Mutating an antibody against C2CD3

The target is human C2 domain-containing protein 3 (C2CD3).

Target sequence: SSGLLDVGLRYRRSPRTAEGVLAARTVSISVQIIRACGLQAAAKALAEREPALQFSATVGVNASVTTHLSFLPQGEQRRTHPVACSFCPEFSHHVEFTCNLVTQHCSGEACFLAELLEFAEVIFAVYHENTKSASDIISIESCKEYLLGVVKVPTKELLIKRSGITGWY

Starting heavy and light variable domains, each numbered sequentially: VH: QVQLVQSGGGLVQPGGSLRLSCAASGFTFSNYWMSWVRQAPGKGLEWVSGINSGGETHYGDSVKGRFTISRDNAKNTVYLQLNSLRAEDTAMYYCAKGPWRYLYSGYFDYWGQGTLVTVSS VL: DIQLTQSPSSVSVSVGERVTIDCKSSQSVLYNSNNYLNWYQQKPGQAPQLLIYYASTRESGVPDRFSGSGSGTDFTLTISSLQAEDAAVYYCQQWYSTPYTFGQGTKLEIK

Predicted complex (target, then binder):
Amino acid sequence: SSGLLDVGLRYRRSPRTAEGVLAARTVSISVQIIRACGLQAAAKALAEREPALQFSATVGVNASVTTHLSFLPQGEQRRTHPVACSFCPEFSHHVEFTCNLVTQHCSGEACFLAELLEFAEVIFAVYHENTKSASDIISIESCKEYLLGVVKVPTKELLIKRSGITGWY
Amino acid sequence: QVQLVQSGGGLVQPGGSLRLSCAASGFTFSNYWMSWVRQAPGKGLEWVSGINSGGETHYGDSVKGRFTISRDNAKNTVYLQLNSLRAEDTAMYYCAKGPWRYLYSGYFDYWGQGTLVTVSS
Amino acid sequence: DIQLTQSPSSVSVSVGERVTIDCKSSQSVLYNSNNYLNWYQQKPGQAPQLLIYYASTRESGVPDRFSGSGSGTDFTLTISSLQAEDAAVYYCQQWYSTPYTFGQGTKLEIK
């Protein structure tokens, strides 16, 4: 892969009433999606793969990023606004995922958040968006997204590093 | 118009193998989570496997290690390779897709017509 | 794995009557105000069709007589004025976590 994504992850205790019965406290996993670069190869590949799309891969892509925390329900994805016509978009976007310190895992047994973070990942998907598809009067089929790449960042180092995880991936 | 056209299936002996195919049209296939759901004769529905737009695979407990889901985005086709088949794998197999705009989706708004797999001696 | 139990297993009612079908989850499928529970209808010889997602949101083209309610572990599908074409098996399904699971089904027959 020739593209890179600049992100940051942080782990914060957030004392508030939990939505679930089993947790007394919640924690926030804070995710920053700062910017991307080097999207030229992905854009060229997309243009070759989708000739009906009729965009110029030499101008750039209309990039957006979805973010998913691997142990949360998949519908809890978050998305940046698109940044038009760039191979090095600046998102400066922040999302938080609220997690209970104790939760039920798929086995029905109680599970501590630290156990989940040991094997979890934050998953970023970078898309090219048709900016005309953002119109609220156009049918859902005119709103198309095209995958440019996926980045996965393991969460296990959050258990060790106080300052969190930052860098290019 | 979204269409999922399935092929493959048939009669196979225990321990045998089969590959199911599901050809998609009417949507940007490469962006969607695709799943296989099966239904044994006279029984309920069981989610079997799923694959996201990035190629990450997921499996139900009863088939993990024996079945392999894959996709070919150039052919707009999702596959299910069934290995080490057992009598209890006899079922109608459906492919299904979720709504667009999600990298991962676990609700299935369009379904294929179904492909019967029979495992018997 | 999250287990879903439906009740009743079958029901036989007349056209125009109200029918309720319950689905109970072995653990909560609620996160951040979203209930990850769906309802499907399967007519004989056909693939399932999505009726309700996120517990209460009707899929496009689904008649208003179908409604979903509930939260956390307890969910209900209601058909307010039964039509002959509603004879089918109804399934709840969770998508909170993999493996996704379905209830055992409720067969609805018309008298």
């Amino acid at each position: 892969s020739s593209g890179l994504l600049d992100v940051g992850l942080r782990y914060r205790r957030s004392p508030r009433t939990a939505e679930g019965v089993l947790a007394a406290r919640t924690v926030s996993i804070s995710v920053q999606i700062i910017r991307a670069c080097g999207l030229q190869a992905a854009a060229k590949a997309l243009a070759e793969r989708e000739p009906a799309l009729q965009f110029s891969a030499t101008v750039g892509v209309n990039a957006s990023v979805t973010t998913h925390l691997s142990f949360l329900p998949q519908g809890e994805q978050r998305r940046t606004h698109p940044v038009a016509c760039s191979f090095c978009p600046e998102f400066s976007h922040h999302v938080e995922f609220t997690c209970n310190l104790v939760t039920q895992h798929c086995s029905g047994e109680a599970c501590f958040l630290a156990e989940l973070l040991e094997f979890a990942e934050v998953i970023f998907a970078v898309y090219h968006e048709n900016t005309k598809s953002a119109s609220d009067i156009i049918s859902i089929e005119s709103c198309k997204e095209y995958l440019l790449g996926v980045v996965k960042v393991p969460t296990k180092e959050l258990l060790i590093k106080r300052s969190g995880i930052t860098g290019w991936y | 118009q979204v269409q999922l056209v399935q092929s493959g299936g048939g009669l196979v002996q225990p321990g045998g193998s089969l590959r199911l195919s599901c050809a998609a049209s009417g949507f940007t296939f490469s962006n969607y989570w695709m799943s296989w759901v099966r239904q044994a004769p006279g029984k309920g529905l069981e989610w079997v496997s799923g694959i996201n737009s990035g190629g990450e695979t997921h499996y139900g407990d009863s088939v993990k290690g024996r079945f392999t889901i894959s996709r070919d985005n150039a052919k707009n086709t999702v596959y299910l390779q069934l290995n080490s088949l057992r009598a209890e794998d006899t079922a109608m197999y459906y492919c299904a897709k979720g709504p667009w705009r999600y990298l991962y989706s676990g609700y299935f708004d369009y379904w294929g017509q179904g492909t019967l797999v029979t495992v018997s001696s | 794995d999250i287990q879903l139990t439906q009740s009743p297993s079958s029901v036989s009612v007349s056209v125009g009557e109200r029918v309720t079908i319950d689905c109970k989850s072995s653990q909560s499928v609620l996160y951040n105000s979203n209930n990850y529970l769906n309802w499907y209808q399967q007519k004989p010889g056909q693939a399932p069709q999505l009726l309700i997602y996120y517990a209460s949101t009707r899929e496009s083209g689904v008649p208003d007589r179908f409604s979903g309610s509930g939260s956390g572990t307890d969910f209900t599908l209601t058909i307010s004025s039964l039509q002959a074409e509603d004879a089918a098996v109804y399934y709840c399904q969770q998508w909170y976590s993999t493996p996704y699971t379905f209830g055992q089904g409720t067969k609805l027959e018309i008298k």

All structures and changes in binding are computational predictions, and none is confirmed by measurement.

Problem 1. Heavy Y104 rests against target H68, Q74 and I123. Where does heavy Y104→W land relative to the starting design?

Solution. Probably below it in predicted binding, so the start remains the current lead. Tryptophan keeps target Q74, hydrogen-bonding to it through its own backbone, but leaves the other two partners. The larger ring may fit this surface less well.

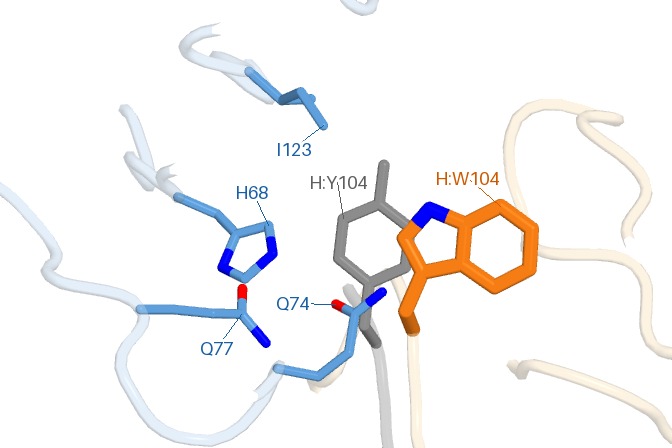
Heavy Y104→W beside target H68, Q74, Q77 and I123, with the old side chain gray, the new one orange and target residues blue. Throughout, dashed lines are the polar contacts of just the one model drawn; the description keeps to bonds found in a majority of the models.

Problem 2. Heavy G54, in CDR-H2, grazes target L147. Is the heavy G54→T variant a weaker or stronger partner?

Solution. Stronger, the prediction says, and it becomes the current lead. Threonine reaches target V150, plausibly adding nonpolar contact in this pose.

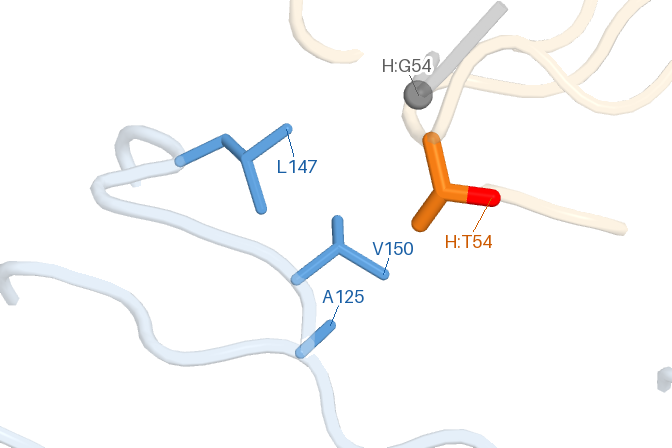
Heavy G54→T beside target A125, L147 and V150.

Problem 3. Heavy S53 brushes target Y127 and L147, while heavy T54 meets target V150. Is heavy S53→T + T54→G positive, negative or null for affinity?

Solution. Strongly negative, as computed, and the lead stands. The variant cannot be placed reliably on the target, so contacts offer no explanation. Since glycine merely restores the starting residue, suspicion falls on the branched side chain at heavy 53.

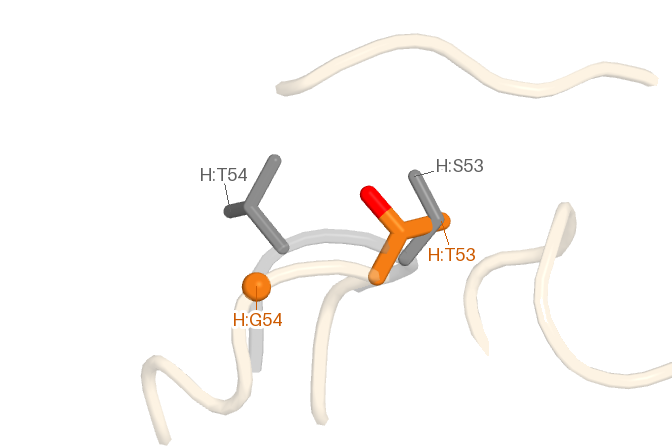
Heavy S53→T + T54→G, with the old binder laid onto the new pose and no target residue near enough to draw.

Problem 4. Heavy G26 has no steady partner, heavy T28 lies against target Y146, and heavy Y104 against target Q74. Is heavy G26→F + T28→R + Y104→H a help, a hindrance or neither?

Solution. Neither, by prediction, so the lead stays. Arginine forms a salt bridge with target E50 and a hydrogen bond with target Y146, histidine bonds to target Q74, and phenylalanine hardly engages. Losses at target G75, E145 and V150 may cancel these gains.

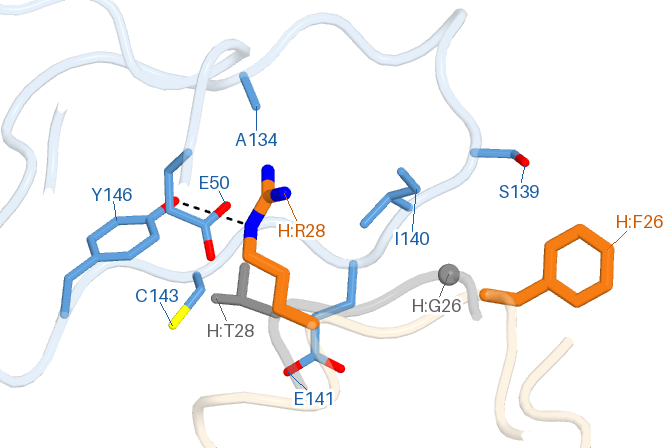
Heavy G26→F + T28→R near target E50, S139, I140, E141 and Y146.

Problem 5. Heavy N31 touches target C143 and bonds to the backbone of target E145; heavy E56 has no steady contact in the current lead. Should heavy N31→Y + E56→D leave us worried, hopeful or indifferent?

Solution. Hopeful: predicted binding improves greatly, and this becomes the current lead. The pose shifts, tyrosine hydrogen-bonds to target E50, and aspartate forms a salt bridge with target K152, while heavy T54 leaves target V150. The two polar links may anchor the new pose, though this variant cannot divide the credit.

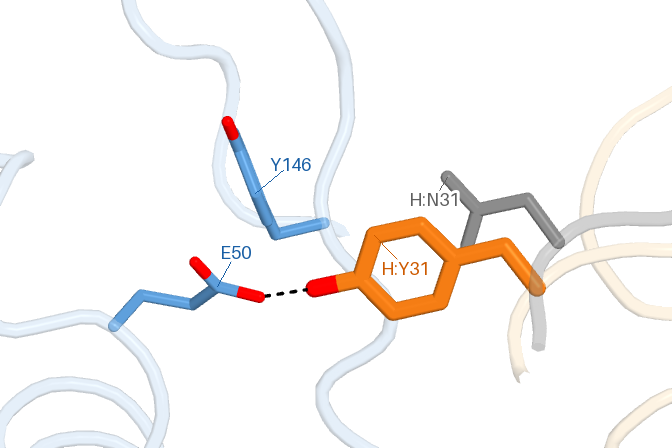
Heavy N31→Y near target E50 and Y146, with the old binder laid onto the new pose.

Problem 6. In CDR-L1, light Y31 covers target L72, P73 and E76 and bonds to the backbone of target T98. Light Y36 covers target P73, G75 and E76, bonding to the last. What is the expected effect of light Y31→G + Y36→K?

Solution. Binding is expected to diminish sharply, and the lead is kept. In a different pose, glycine only skims target G75 and lysine finds no lasting partner. Together, the tyrosines probably give this target loop both broad surfaces to rest on and hydrogen bonds.

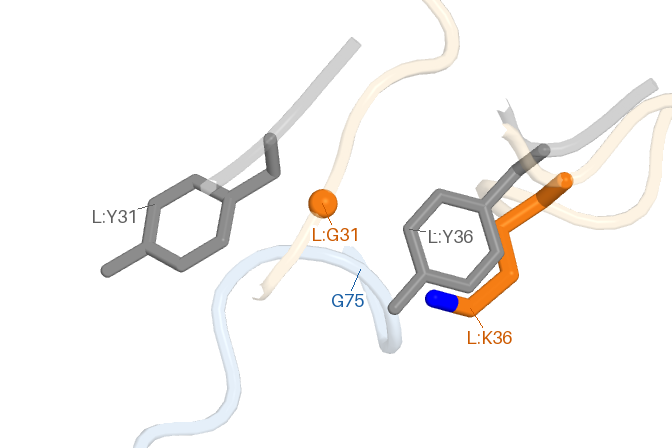
Light Y31→G + Y36→K near target G75, with the old binder laid onto the new pose.

Problem 7. Heavy T54 now just brushes target L147, and heavy P99 has no steady contact. Where does heavy T54→G + P99→S land relative to the current lead?

Solution. On par in predicted binding, so the lead stays. Neither new residue engages the target. Threonine seems dispensable once its contact with target V150 is gone.

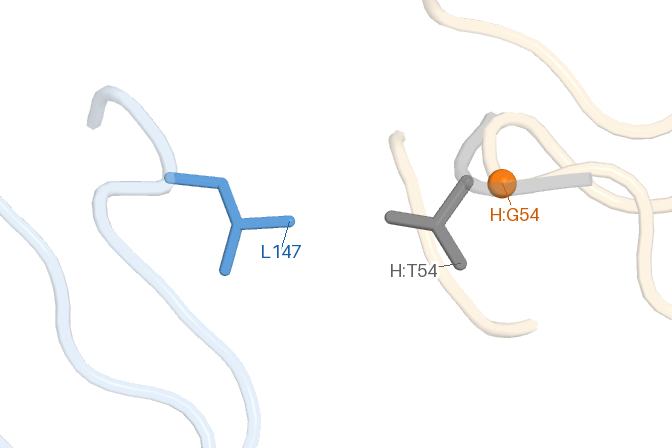
Heavy T54→G beside target L147.

Problem 8. Heavy D56 pairs with target K152, heavy T54 grazes target L147, and heavy P99 lacks a partner. Does heavy T54→V + D56→E + P99→S make a weaker or stronger binder?

Solution. Apparently neither, as modelled, and the lead holds. Glutamate keeps the salt bridge, while valine and serine add no contact. Charge seems to matter more than length at heavy 56.

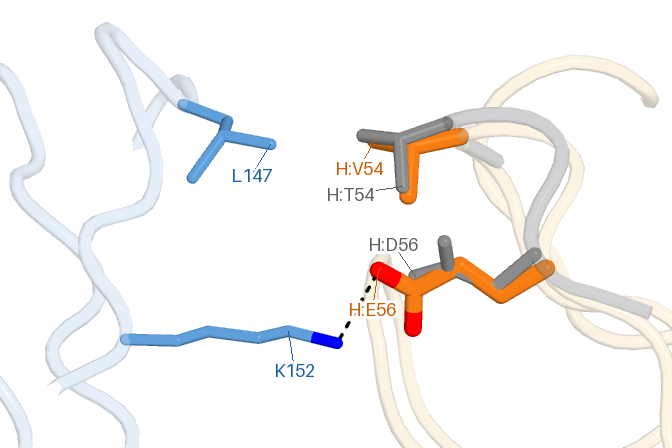
Heavy T54→V + D56→E beside target L147 and K152.

Problem 9. Heavy Y31, light Q27 and light Y100 hydrogen-bond to target E50, H105 and Q74, respectively. Is heavy Y31→K + light Q27→H + light Y100→I positive, negative or null for affinity?

Solution. Strongly negative, by prediction, so the lead is unchanged. Lysine contacts target C143, E145 and Y146 instead of E50, histidine lies along target T103 to H105, and isoleucine loses target Q74. Heavy R101 also loses its backbone partner, target E145. Disrupted hydrogen bonding may be responsible, but no single mutation can be blamed.

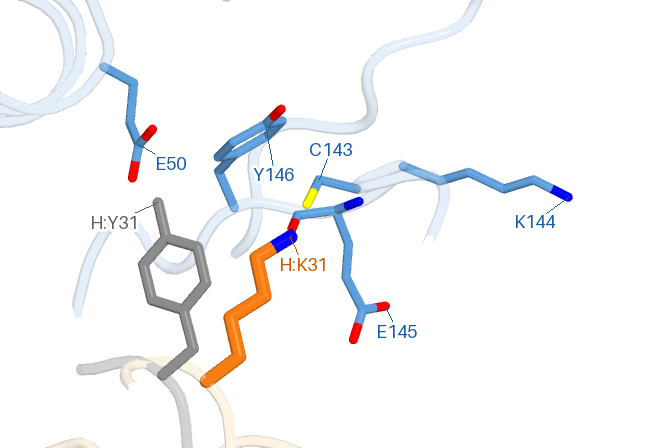
Heavy Y31→K near target E50, C143, K144, E145 and Y146.

Problem 10. Heavy T54 still skims target L147, heavy D56 pairs with target K152, and heavy P99 is unengaged. What is the verdict on heavy T54→A + D56→E + P99→S: help, hindrance or neither?

Solution. Neither, as computed, and the lead remains. The salt bridge survives, and alanine and serine make no steady contact, which suggests that little of importance changes.

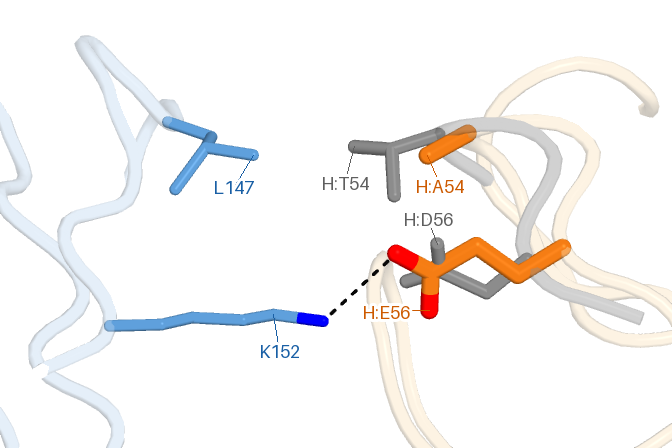
Heavy T54→A + D56→E beside target L147 and K152.

Problem 11. Heavy S30 and P99 have no steady partners, and heavy T54 brushes target L147. Should heavy S30→D + T54→A + P99→S leave us worried, hopeful or indifferent?

Solution. Mildly hopeful: predicted binding improves slightly, making this the current lead. None of the new residues holds the target directly, but hydrogen bonds appear from heavy Y31, Y104 and S105 to target R49, H68 and Q74, respectively. The benefit is presumably indirect.

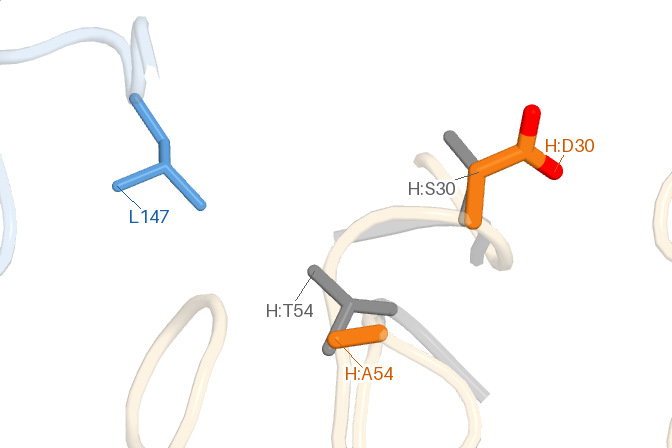
Heavy S30→D + T54→A, with target L147.

Problem 12. Light Y54, in CDR-L2, makes only glancing contact with target G75. What is the expected effect of light Y54→H?

Solution. Binding is expected to diminish, so the lead stands. Histidine has no steady partner, and contacts elsewhere with target R49, Q74 and E76 disappear while others form at target E141 and K144. Tyrosine may support neighboring binder loops, since its own contact hardly explains the loss.

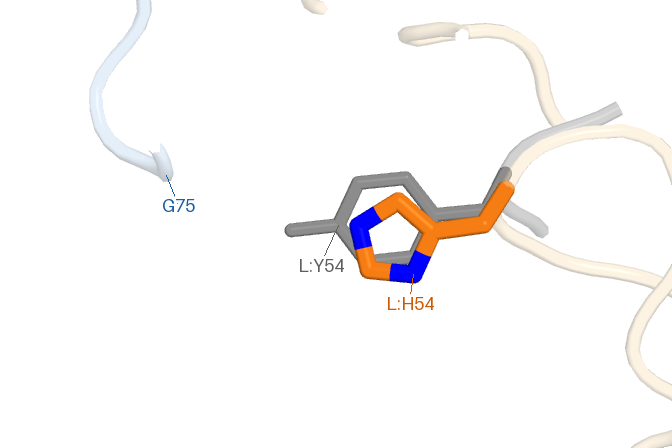
Light Y54→H beside target G75.

Problem 13. Light Y100, in CDR-L3, hydrogen-bonds to target Q74. Where does light Y100→N land relative to the current lead?

Solution. On par in predicted binding, and the lead is retained. The shorter asparagine loses the bond, perhaps cheaply because CDR-H3 also holds target Q74.

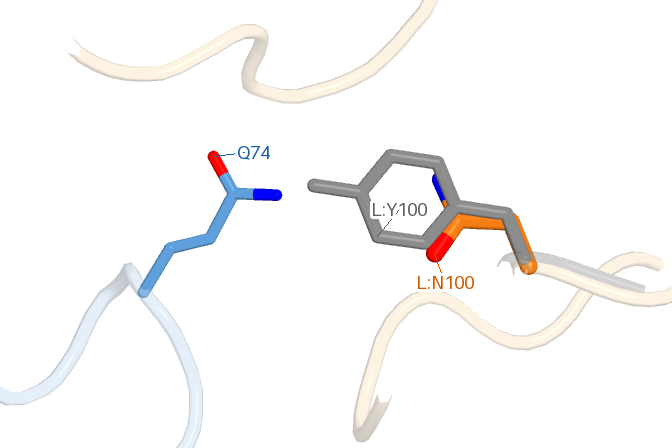
Light Y100→N beside target Q74.

Problem 14. Heavy Y31 bonds to target R49 and E50, while heavy A54 has no steady contact. Is the heavy Y31→K + A54→V variant a weaker or stronger partner?

Solution. Apparently neither, as modelled, so the lead stays. Lysine forms a salt bridge with target E50 and leans on target Y146, while valine grazes target L147. The charge pair may compensate for tyrosine's lost hydrogen bonds.

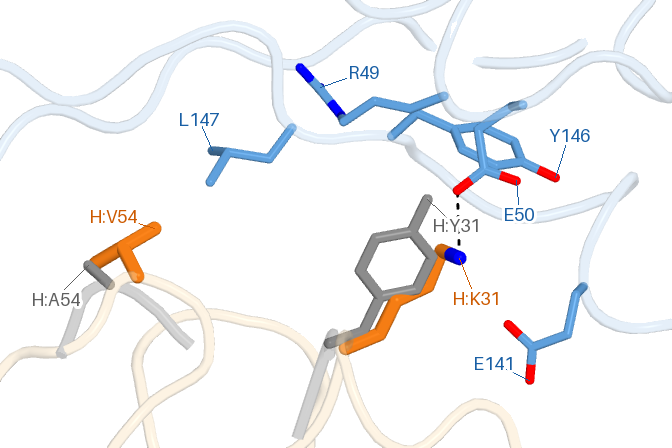
Heavy Y31→K + A54→V near target R49, E50, E141, Y146 and L147.

The best design overall comes from Problem 11. It carries heavy S30→D + N31→Y + G54→A + E56→D + P99→S and is predicted to bind far better than the start.

Final sequences: VH: QVQLVQSGGGLVQPGGSLRLSCAASGFTFDYYWMSWVRQAPGKGLEWVSGINSAGDTHYGDSVKGRFTISRDNAKNTVYLQLNSLRAEDTAMYYCAKGSWRYLYSGYFDYWGQGTLVTVSS VL: DIQLTQSPSSVSVSVGERVTIDCKSSQSVLYNSNNYLNWYQQKPGQAPQLLIYYASTRESGVPDRFSGSGSGTDFTLTISSLQAEDAAVYYCQQWYSTPYTFGQGTKLEIK

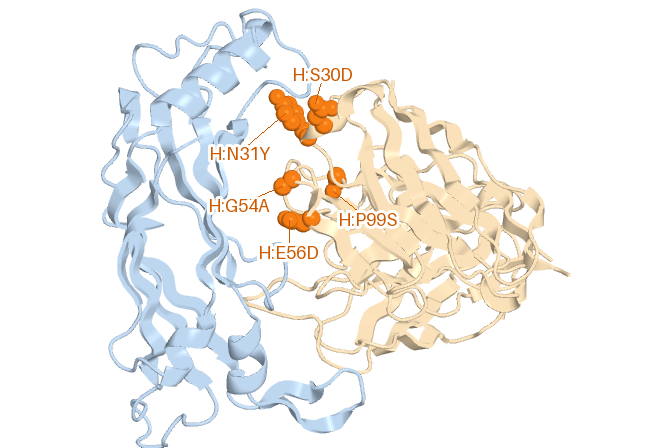
The final complex, with the target pale blue, the binder pale orange and side chains that differ from the start as orange spheres.

Against this target, the predictions favor tyrosines at light 31 and 36 to cover the target loop from L72 to E76, with light N32 and N34 bonding to target E76. In CDR-H3, they favor heavy Y102 and L103 against target Y127, Y146, L147 and V150, and heavy W100, Y104, S105 and G106 around target Q74. They also favor an acid at heavy 56 for target K152, and a partner for target E50 at heavy 31: tyrosine, or lysine when it reaches that residue.

Heavy 54 accepts several small side chains in the later pose, heavy 99 accepts serine, and light 100 accepts asparagine. The predictions argue against replacing light Y31 and Y36 together, histidine at light 54, and the combination heavy Y31→K + light Q27→H + light Y100→I. With less certainty, they also discourage threonine at heavy 53 and tryptophan at heavy 104.